Fitting an antibody to the acidic loops of a Clostridium protein

A protein surface with exposed carboxylates is awkward to cover. Each acid gives up water when buried and needs hydrogen bonds or a countercharge in return, while nearby nonpolar patches need something greasy. That was the problem posed by this site on a DUF2922 domain-containing protein from Clostridium.

The target sequence: MIEKSLVMSFANELDKKFTVTVKDIKENVEESTINSIMEYIIENDVFMTSGGSLVSKVSANIISKEVTNFEVK

The starting antibody Fv: VH: EVKLEESGGGLVQPGGSMKLSCAASGFDFSELSIDWVRQSPEKGLEWVAEIRSEALNYAIHYAESVKGRFTVSRDDSKSSVYLQMNSLRAEDTGIYYCSGNRGEYWGQGTLVTVSA VL: QVVLTQSPGIMSASPGEKVTITCSASSSVKYMYWFQQKPGTSPKLWIYSNSILASGVPARFRGSGSGTSYSLTISRMEAEDAATYYCQQRNGDSATFGGGTKLEIK

Predicted structure:
């Protein structure tokens, strides 16, 4: 089973990294869509952190996790 | 606990060069961004330069007044940030501070005097 | 470049008085920082995000404002509040400070 998550990282007003993770994303999330989501989050102050609002984009990644289960006796 | 400590200040002639150091202890240095801020009686506090943490991709920026003359750098293996100052002018005289994470932390400052 | 103009440059207040320090910006600023500095010491972060008090800052302090007009208010002046206060803004790749307001106790 493959699980995909979108991980978006930002800097806040005290220059500390803040990460937002969206689990179970569809396979075809375009870079332009990711950038638009991140710009929306910053512009609308969607998150308030202990270091203030998010002020800039740092990075975005899609993380894929594959789980293979084995039976143990 | 956490500590920032500047060093390397002193007397220098106009046109000369000087390198300041900012040693950090007690931090996760990979998440520490440093601003250089100077202070003089005439101008008060003046932002000079920044070098952001590893976590923020080491971005570097300079105040227009020092661009082309000053270079900021960092050595994460030594938990240190440096400010190389070239072509110094009288107006560069002041106390130079290193400031961590937008002012959450400050060193004691080091005095730079540019005088003939 | 964004220029920050603080007013007044110097003021005095008696214990218990309300104090207001202003910071005007030459163009719109979304989030303002404030720093306190006492003679012979380094600055301290006092307020960030316009109104959030930094750790250890007494509740009598308040930050407010938006756009080009910001202020720092002390509801009741205390002797320990005598200091110089600086506003600061950051605009992407740069930062600027105001000229400072020296607050003295009467």
């Amino acid at each position: 089973m493959i699980e995909k998550s979108l991980v978006m990282s930002f800097a806040n007003e005290l220059d500390k990294k803040f990460t937002v993770t969206v689990k179970d994303i569809k396979e075809n999330v375009e870079e332009s869509t990711i950038n638009s989501i991140m710009e929306y989050i910053i512009e609308n102050d969607v998150f308030m952190t202990s270091g203030g609002s998010l002020v800039s984009k740092v990075s975005a990644n899609i993380i894929s996790k594959e789980v293979t289960n084995f039976e143990v006796k | 606990e956490v500590k920032l400590e500047e060093s390397g200040g002193g007397l220098v002639q106009p046109g000369g060069s000087m390198k300041l150091s900012c040693a950090a202890s007690g931090f996760d240095f990979s998440e520490l961004s440093i601003d250089w801020v100077r202070q003089s009686p005439e101008k008060g506090l003046e932002w000079v330069a920044e070098i952001r943490s590893e976590a923020l991709n080491y971005a570097i920026h300079y105040a227009e007044s020092v661009k082309g003359r000053f270079t900021v750098s960092r050595d994460d293996s030594k938990s240190s940030v440096y400010l190389q100052m070239n072509s110094l002018r009288a107006e560069d005289t002041g106390i130079y501070y290193c400031s961590g994470n937008r002012g959450e932390y400050w060193g004691q400052g080091t005095l730079v005097t540019v005088s003939a | 470049q964004v220029v920050l103009t603080q007013s007044p440059g110097i003021m005095s207040a008696s214990p218990g008085e309300k104090v207001t320090i202003t910071c005007s910006a030459s163009s719109s600023v979304k989030y303002m920082y404030w720093f306190q500095q006492k003679p012979g010491t380094s600055p301290k972060l006092w307020i960030y995000s316009n109104s959030i008090l930094a750790s250890g800052v007494p509740a009598r302090f308040r930050g407010s404002g938006s756009g080009t007009s910001y202020s720092l208010t002390i509801s009741r002046m205390e002797a320990e509040d005598a200091a110089t206060y600086y506003c600061q803004q950051r605009n992407g790749d740069s930062a600027t400070f105001g000229g400072g307001t020296k607050l003295e106790i009467k």

Every structure and outcome here was computed, and nothing was measured. Binder residues are marked HC (heavy chain) or LC (light chain), and unmarked residues belong to the target. Numbering is sequential along each chain, not by an antibody scheme.

The site centered on E13, L14 and D15, flanked by a loop running from D45 to S53. The HC mostly faced D15, and the LC faced E13 and the flanking loop. Each trial mutated the best design so far, called the working design.

Trial 1. The variant with HC E104->L, LC Y31->L and LC I52->N was predicted to bind far less tightly than the start. HC E104 in CDR-H3 had formed a salt bridge with K16, and LC Y31 in CDR-L1 a hydrogen bond to D45, while LC I52 in CDR-L2 only grazed the target. Leucine can make neither polar interaction, but no reliable complex emerged to show which mutation mattered.

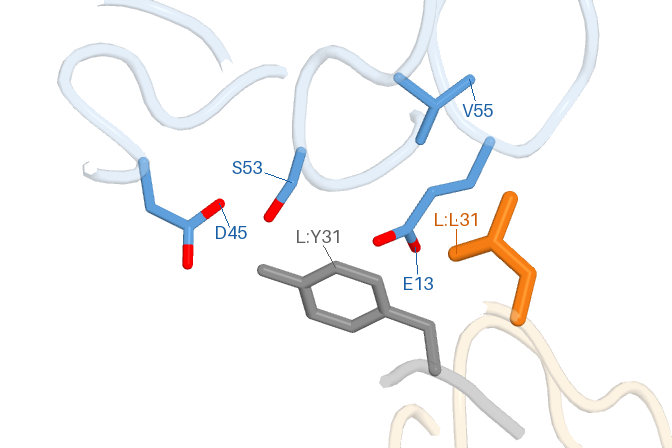
LC Y31->L near E13, D45 and S53, with the old side chain gray, the new one orange and target residues blue. Here and below, any dashes link polar atoms that lie close in one sampled model; the discussion ignores those that don't recur across predictions.

Trial 2. The LC Y31->E mutation compromised predicted affinity. The tyrosine had rested against E13 and S53 and bonded to D45. Glutamate found a hydrogen bond to S53 but put a negative charge close to both acids, and that repulsion probably outweighed the new bond.

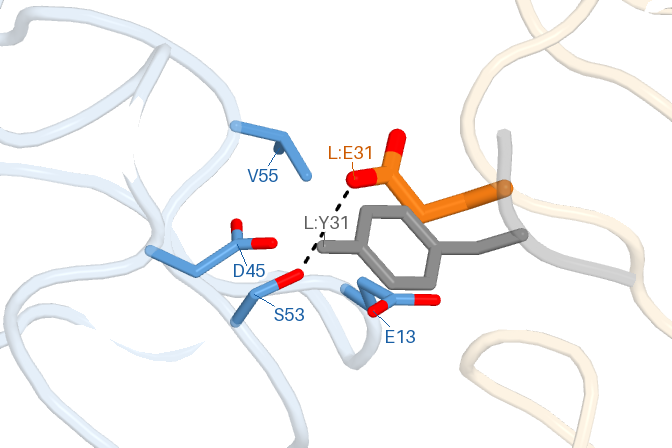
LC Y31->E beside E13, D45 and S53.

Trial 3. With HC L56->N, HC R102->S and LC Y33->R, modelled binding went down sharply. In CDR-H2, HC L56 had lain against A11, D15, K17 and V58, whereas asparagine only bonded to the D15 backbone. Serine in CDR-H3 replaced a salt bridge to D15 with hydrogen bonds. Arginine in CDR-L1 kept the tyrosine's bond to the E13 backbone but lost its packing. Reduced packing may explain the drop, though no single mutation could be blamed.

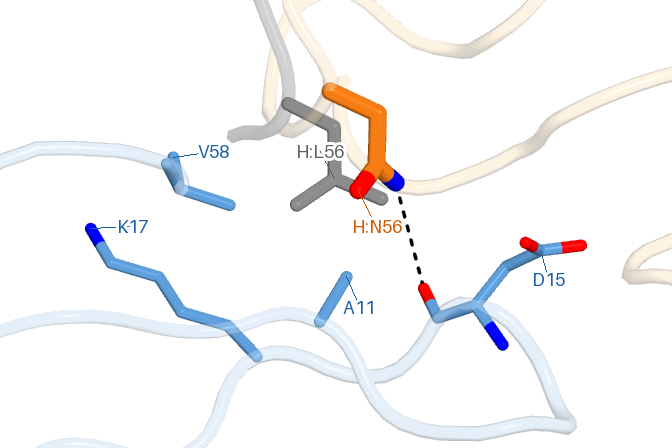
HC L56->N with A11, D15, K17 and V58.

Trial 4. What happened with HC S33->Y was a steep fall in predicted binding. This CDR-H1 serine had sat against D15 and hydrogen-bonded to it. The variant gave no dependable pose, but a tyrosine ring was plausibly too large for such close quarters.

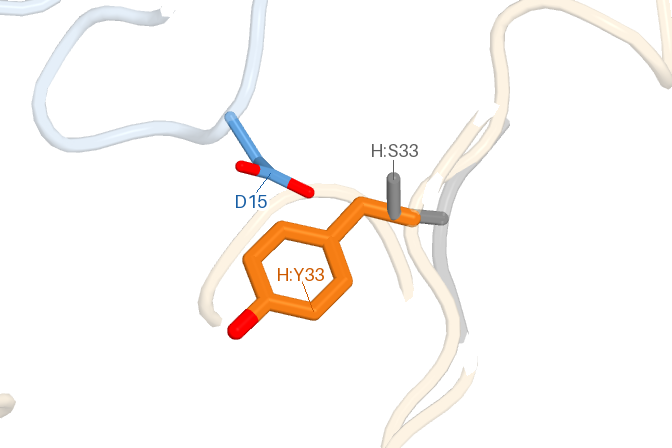
HC S33->Y near D15, with the variant laid onto the earlier design's pose.

Trial 5. What HC R52->G, HC L56->S and HC N57->D did to expected binding was reduce it. These CDR-H2 mutations removed the arginine's salt bridge to D15 and the leucine's packing, and the aspartate lost the asparagine's faint touch on V58. Both the new serine and HC S53 bonded to D15, apparently without making up the difference.

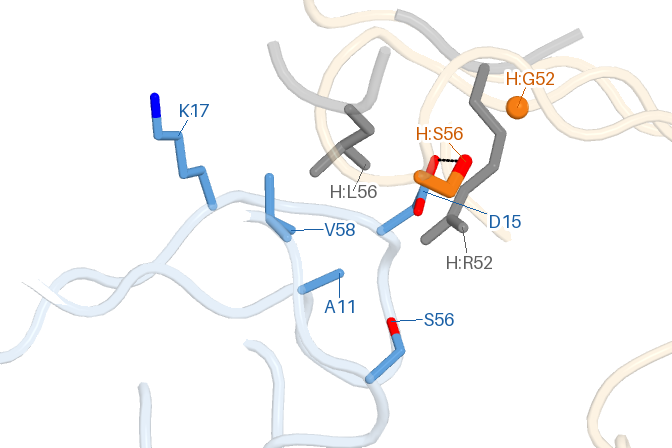
HC L56->S and HC R52->G with A11, D15, K17 and V58.

Trial 6. The HC L56->F variant was predicted to bind much less tightly than the working design. Phenylalanine still met A11, D15 and V58, but not K17. Across the interface, LC K30 lost its bond to the E43 backbone and LC Y31 its bond to D45, although other LC residues gained some packing. The larger ring may have shifted how the whole antibody sat.

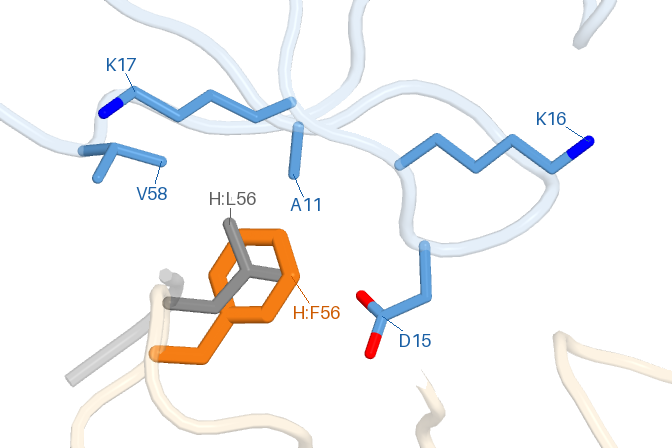
HC L56->F among A11, D15, K17 and V58.

Trial 7. Together, HC R52->G, HC E54->K and HC E104->L weakened computed affinity. The salt bridges from HC R52 to D15 and from HC E104 to K16 both disappeared, and the new leucine did not keep the glutamate's packing on L14. HC position 54, in CDR-H2, made no lasting contact as either residue. The lost charge pairs were a likely cause, though HC L56 also slipped off A11 and V58.

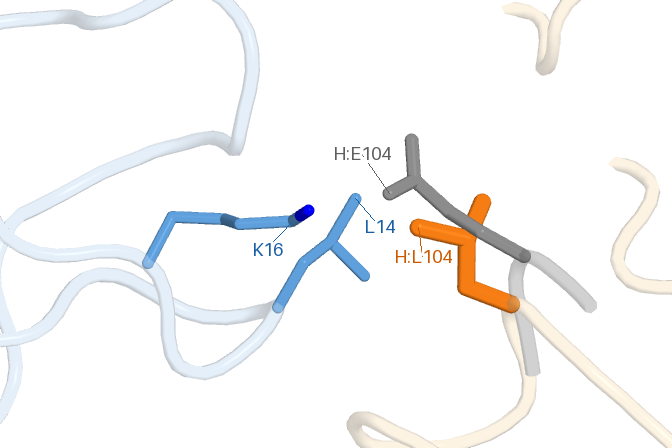
HC E104->L near L14 and K16.

Trial 8. With LC Y31->H, predicted binding went up, and this variant became the working design. Histidine kept the ring packing against E13 and S53 and hydrogen-bonded to S53, where tyrosine had bonded to D45. HC R102 also gained contact with E13. Glutamate had reached S53 too, so the advantage probably lay in offering a compact polar ring without a negative charge.

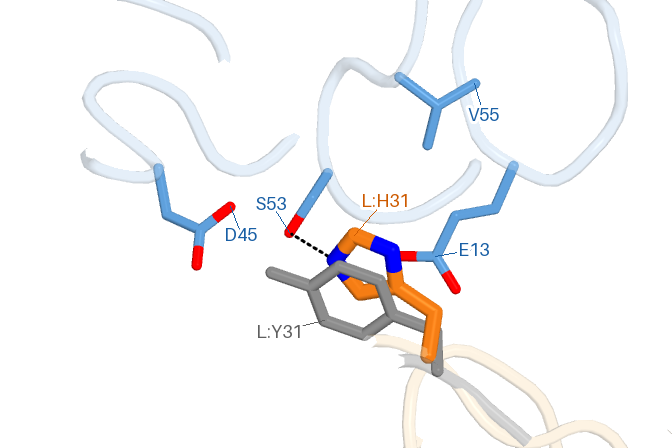
LC Y31->H beside E13, D45 and S53.

Trial 9. After HC L56->I, LC K30->M and LC S49->N, modelled binding fell. Isoleucine touched the same residues as leucine. Asparagine in CDR-L2 kept the serine's bonds to E13 and also reached M48, G52 and S53. Methionine in CDR-L1, however, merely lay against E43 and D45, where lysine had paired with D45 and bonded to the I42 and E43 backbone at a helix end. Losing that well-placed positive charge was the likeliest cost, though it was not tested alone.

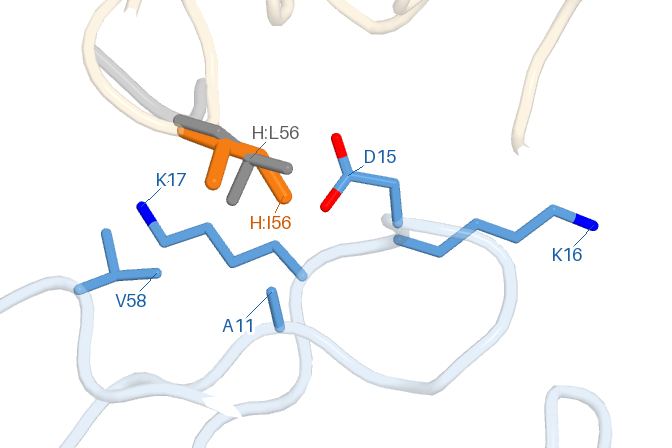
HC L56->I among A11, D15, K17 and V58.

Trial 10. The combination of HC R102->S, LC Y33->F and LC S49->N improved predicted binding and was carried forward as the working design. Serine gave up the salt bridge but hydrogen-bonded to D15 and the E13 backbone. Phenylalanine stayed against E13 without the tyrosine's hydrogen bond. Asparagine again bonded to E13 and S53 and fitted against M48 and G52. Elsewhere, HC N101 settled against D15, while HC S33 lost its bond to D15 and HC L56 left V58. The serine and asparagine had each appeared in a weaker variant, so the credit belonged to the set.

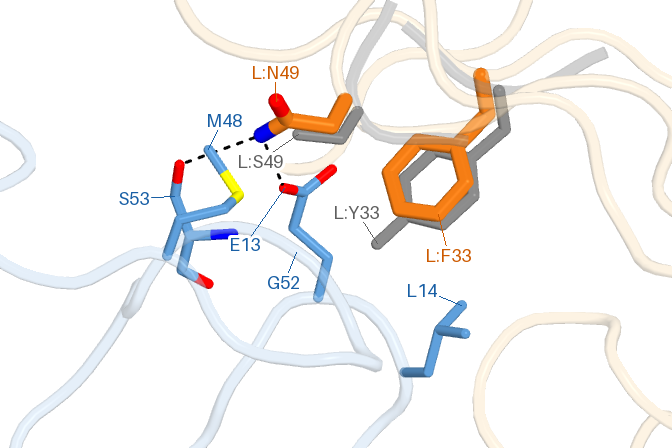
LC S49->N and LC Y33->F with E13, L14, M48, G52 and S53.

Trial 11. The HC N101->K variant was expected to bind far less tightly than the working design. The CDR-H3 asparagine had nestled against D15, but lysine only brushed L14 and D15 and formed no salt bridge. A positive charge near an acid was not enough, perhaps because the long side chain did not fit.

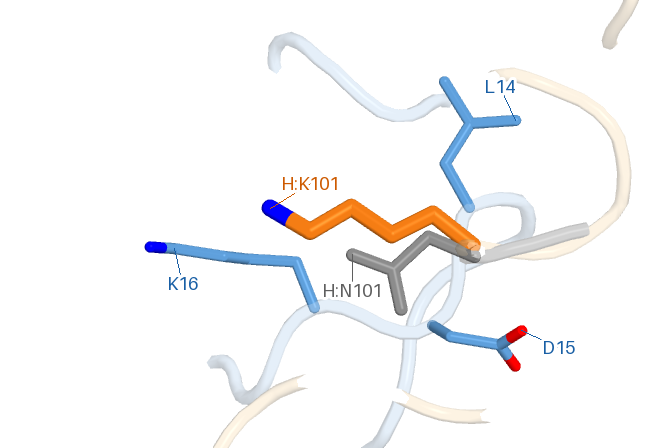
HC N101->K near L14, D15 and K16.

Trial 12. Combining HC E31->I, LC F33->Y and LC Y48->R severely compromised predicted affinity. HC E31 in CDR-H1 had hardly touched D15, and LC F33->Y restored the original ring beside E13. The framework residue LC Y48 had covered L14, G51 and G52 and bonded to the S50 backbone. Arginine may have suited that uncharged patch poorly, but without a credible pose this remained a guess.

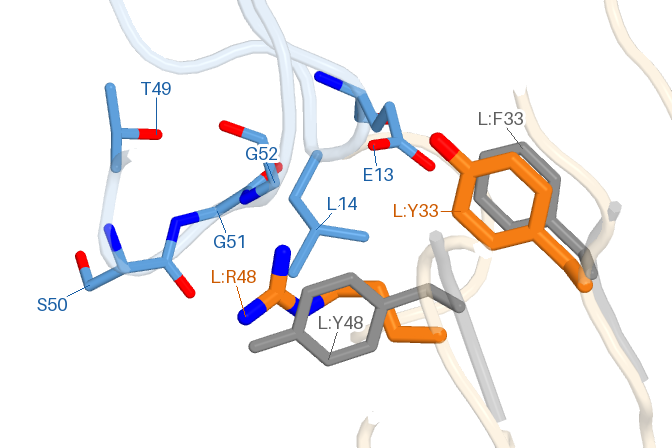
LC Y48->R and LC F33->Y near E13, L14, S50, G51 and G52, with the variant laid onto the earlier design's pose.

Trial 13. With HC L56->F, HC N57->T and LC Y48->W, computed binding dropped steeply. No trustworthy complex was found. HC N57 had been bonding to the V58 backbone, which the shorter threonine might not reach, and tryptophan lacked the hydroxyl that LC Y48 offered S50. The phenylalanine had already been costly alone in trial 6.

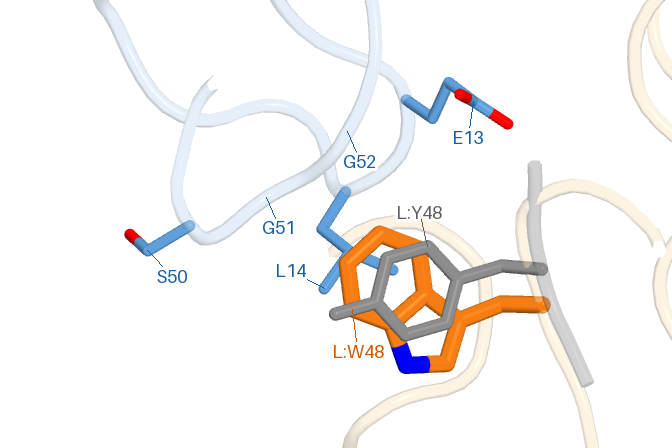
LC Y48->W near L14, S50, G51 and G52.

Trial 14. Under HC L56->Y, LC K30->P and LC N49->Q, predicted binding fell a long way. The new contacts could not be placed with confidence. Proline could not supply the lysine's bonds to D45 and the helix end, glutamine lengthened a side chain already snug against E13 and G52, and tyrosine put another ring beside A11 and K17. Any of these could have contributed.

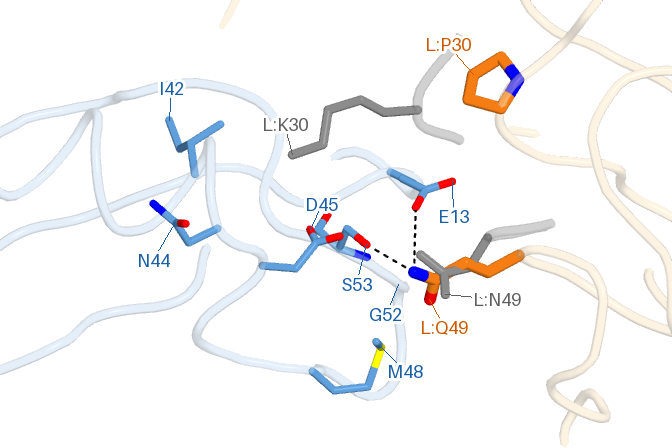
LC N49->Q and LC K30->P with E13, I42, D45, M48 and S53.

Trial 15. Introducing HC S33->E, HC N101->D and LC F33->G greatly reduced expected binding. Both HC positions had touched D15, so the new acids probably repelled it, while glycine removed the ring that lay against E13. No convincing pose was available to separate these effects.

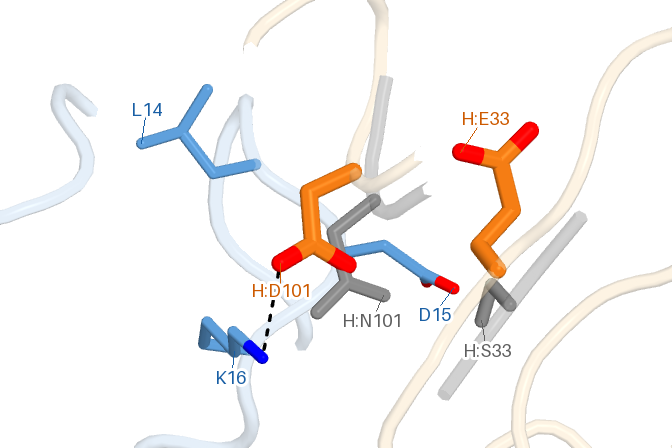
HC N101->D and HC S33->E near L14, D15 and K16.

Trial 16. The variant with HC L56->F, HC N101->L and LC F33->V was predicted to bind much less tightly. Its pose was also unresolved. Besides repeating the unfavorable phenylalanine, it replaced an amide next to D15 with hydrocarbon and shrank the side chain covering E13, leaving several possible causes.

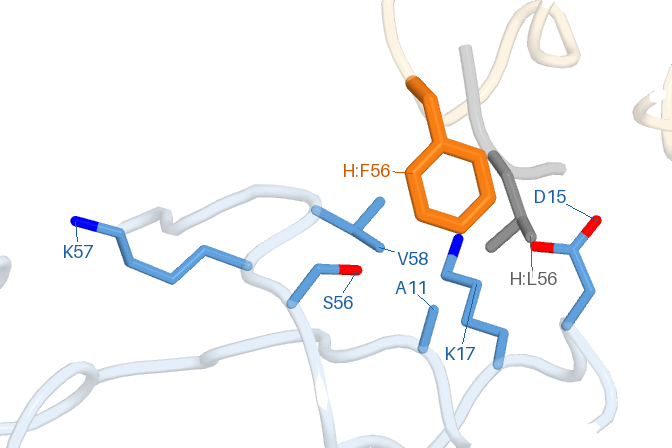
HC L56->F near A11, D15, K17 and V58.

The best design overall came from trial 10 and carried HC R102->S, LC Y31->H, LC Y33->F and LC S49->N. It was predicted to bind better than the start, with moderate confidence in the interface. In its final model, LC H31 bonded to D45 as well as S53.

The final sequence: VH: EVKLEESGGGLVQPGGSMKLSCAASGFDFSELSIDWVRQSPEKGLEWVAEIRSEALNYAIHYAESVKGRFTVSRDDSKSSVYLQMNSLRAEDTGIYYCSGNSGEYWGQGTLVTVSA VL: QVVLTQSPGIMSASPGEKVTITCSASSSVKHMFWFQQKPGTSPKLWIYNNSILASGVPARFRGSGSGTSYSLTISRMEAEDAATYYCQQRNGDSATFGGGTKLEIK

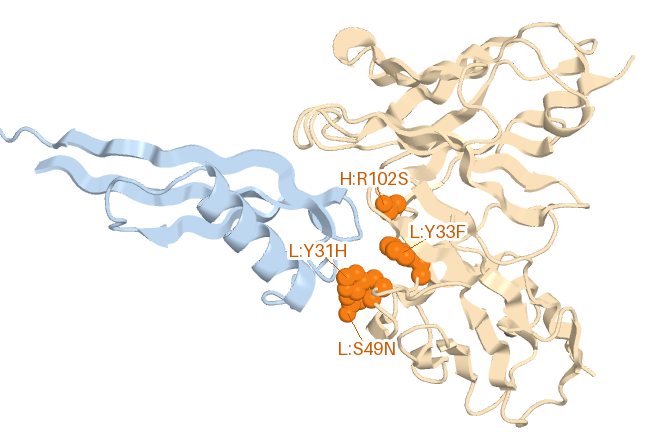
The whole final complex, with the target pale blue, the binder pale orange and side chains that differ from the start as orange spheres.

The predictions favored surrounding the target's acids with compact polar groups and well-placed rings. Around D15, that meant HC S33, HC N101 and HC S102, with HC R52 supplying a countercharge and a leucine at HC 56 lying against A11 and K17. Around E13, it meant LC H31, LC F33 and LC N49. At the edges, the favored design kept LC K30 for D45 and the helix end, HC E104 for K16, and LC Y48 over L14 and the glycines. Many of these preferences rested on grouped mutations. The clearest things to avoid, each tested alone, were an acid at LC 31, tyrosine at HC 33, phenylalanine at HC 56 and lysine at HC 101.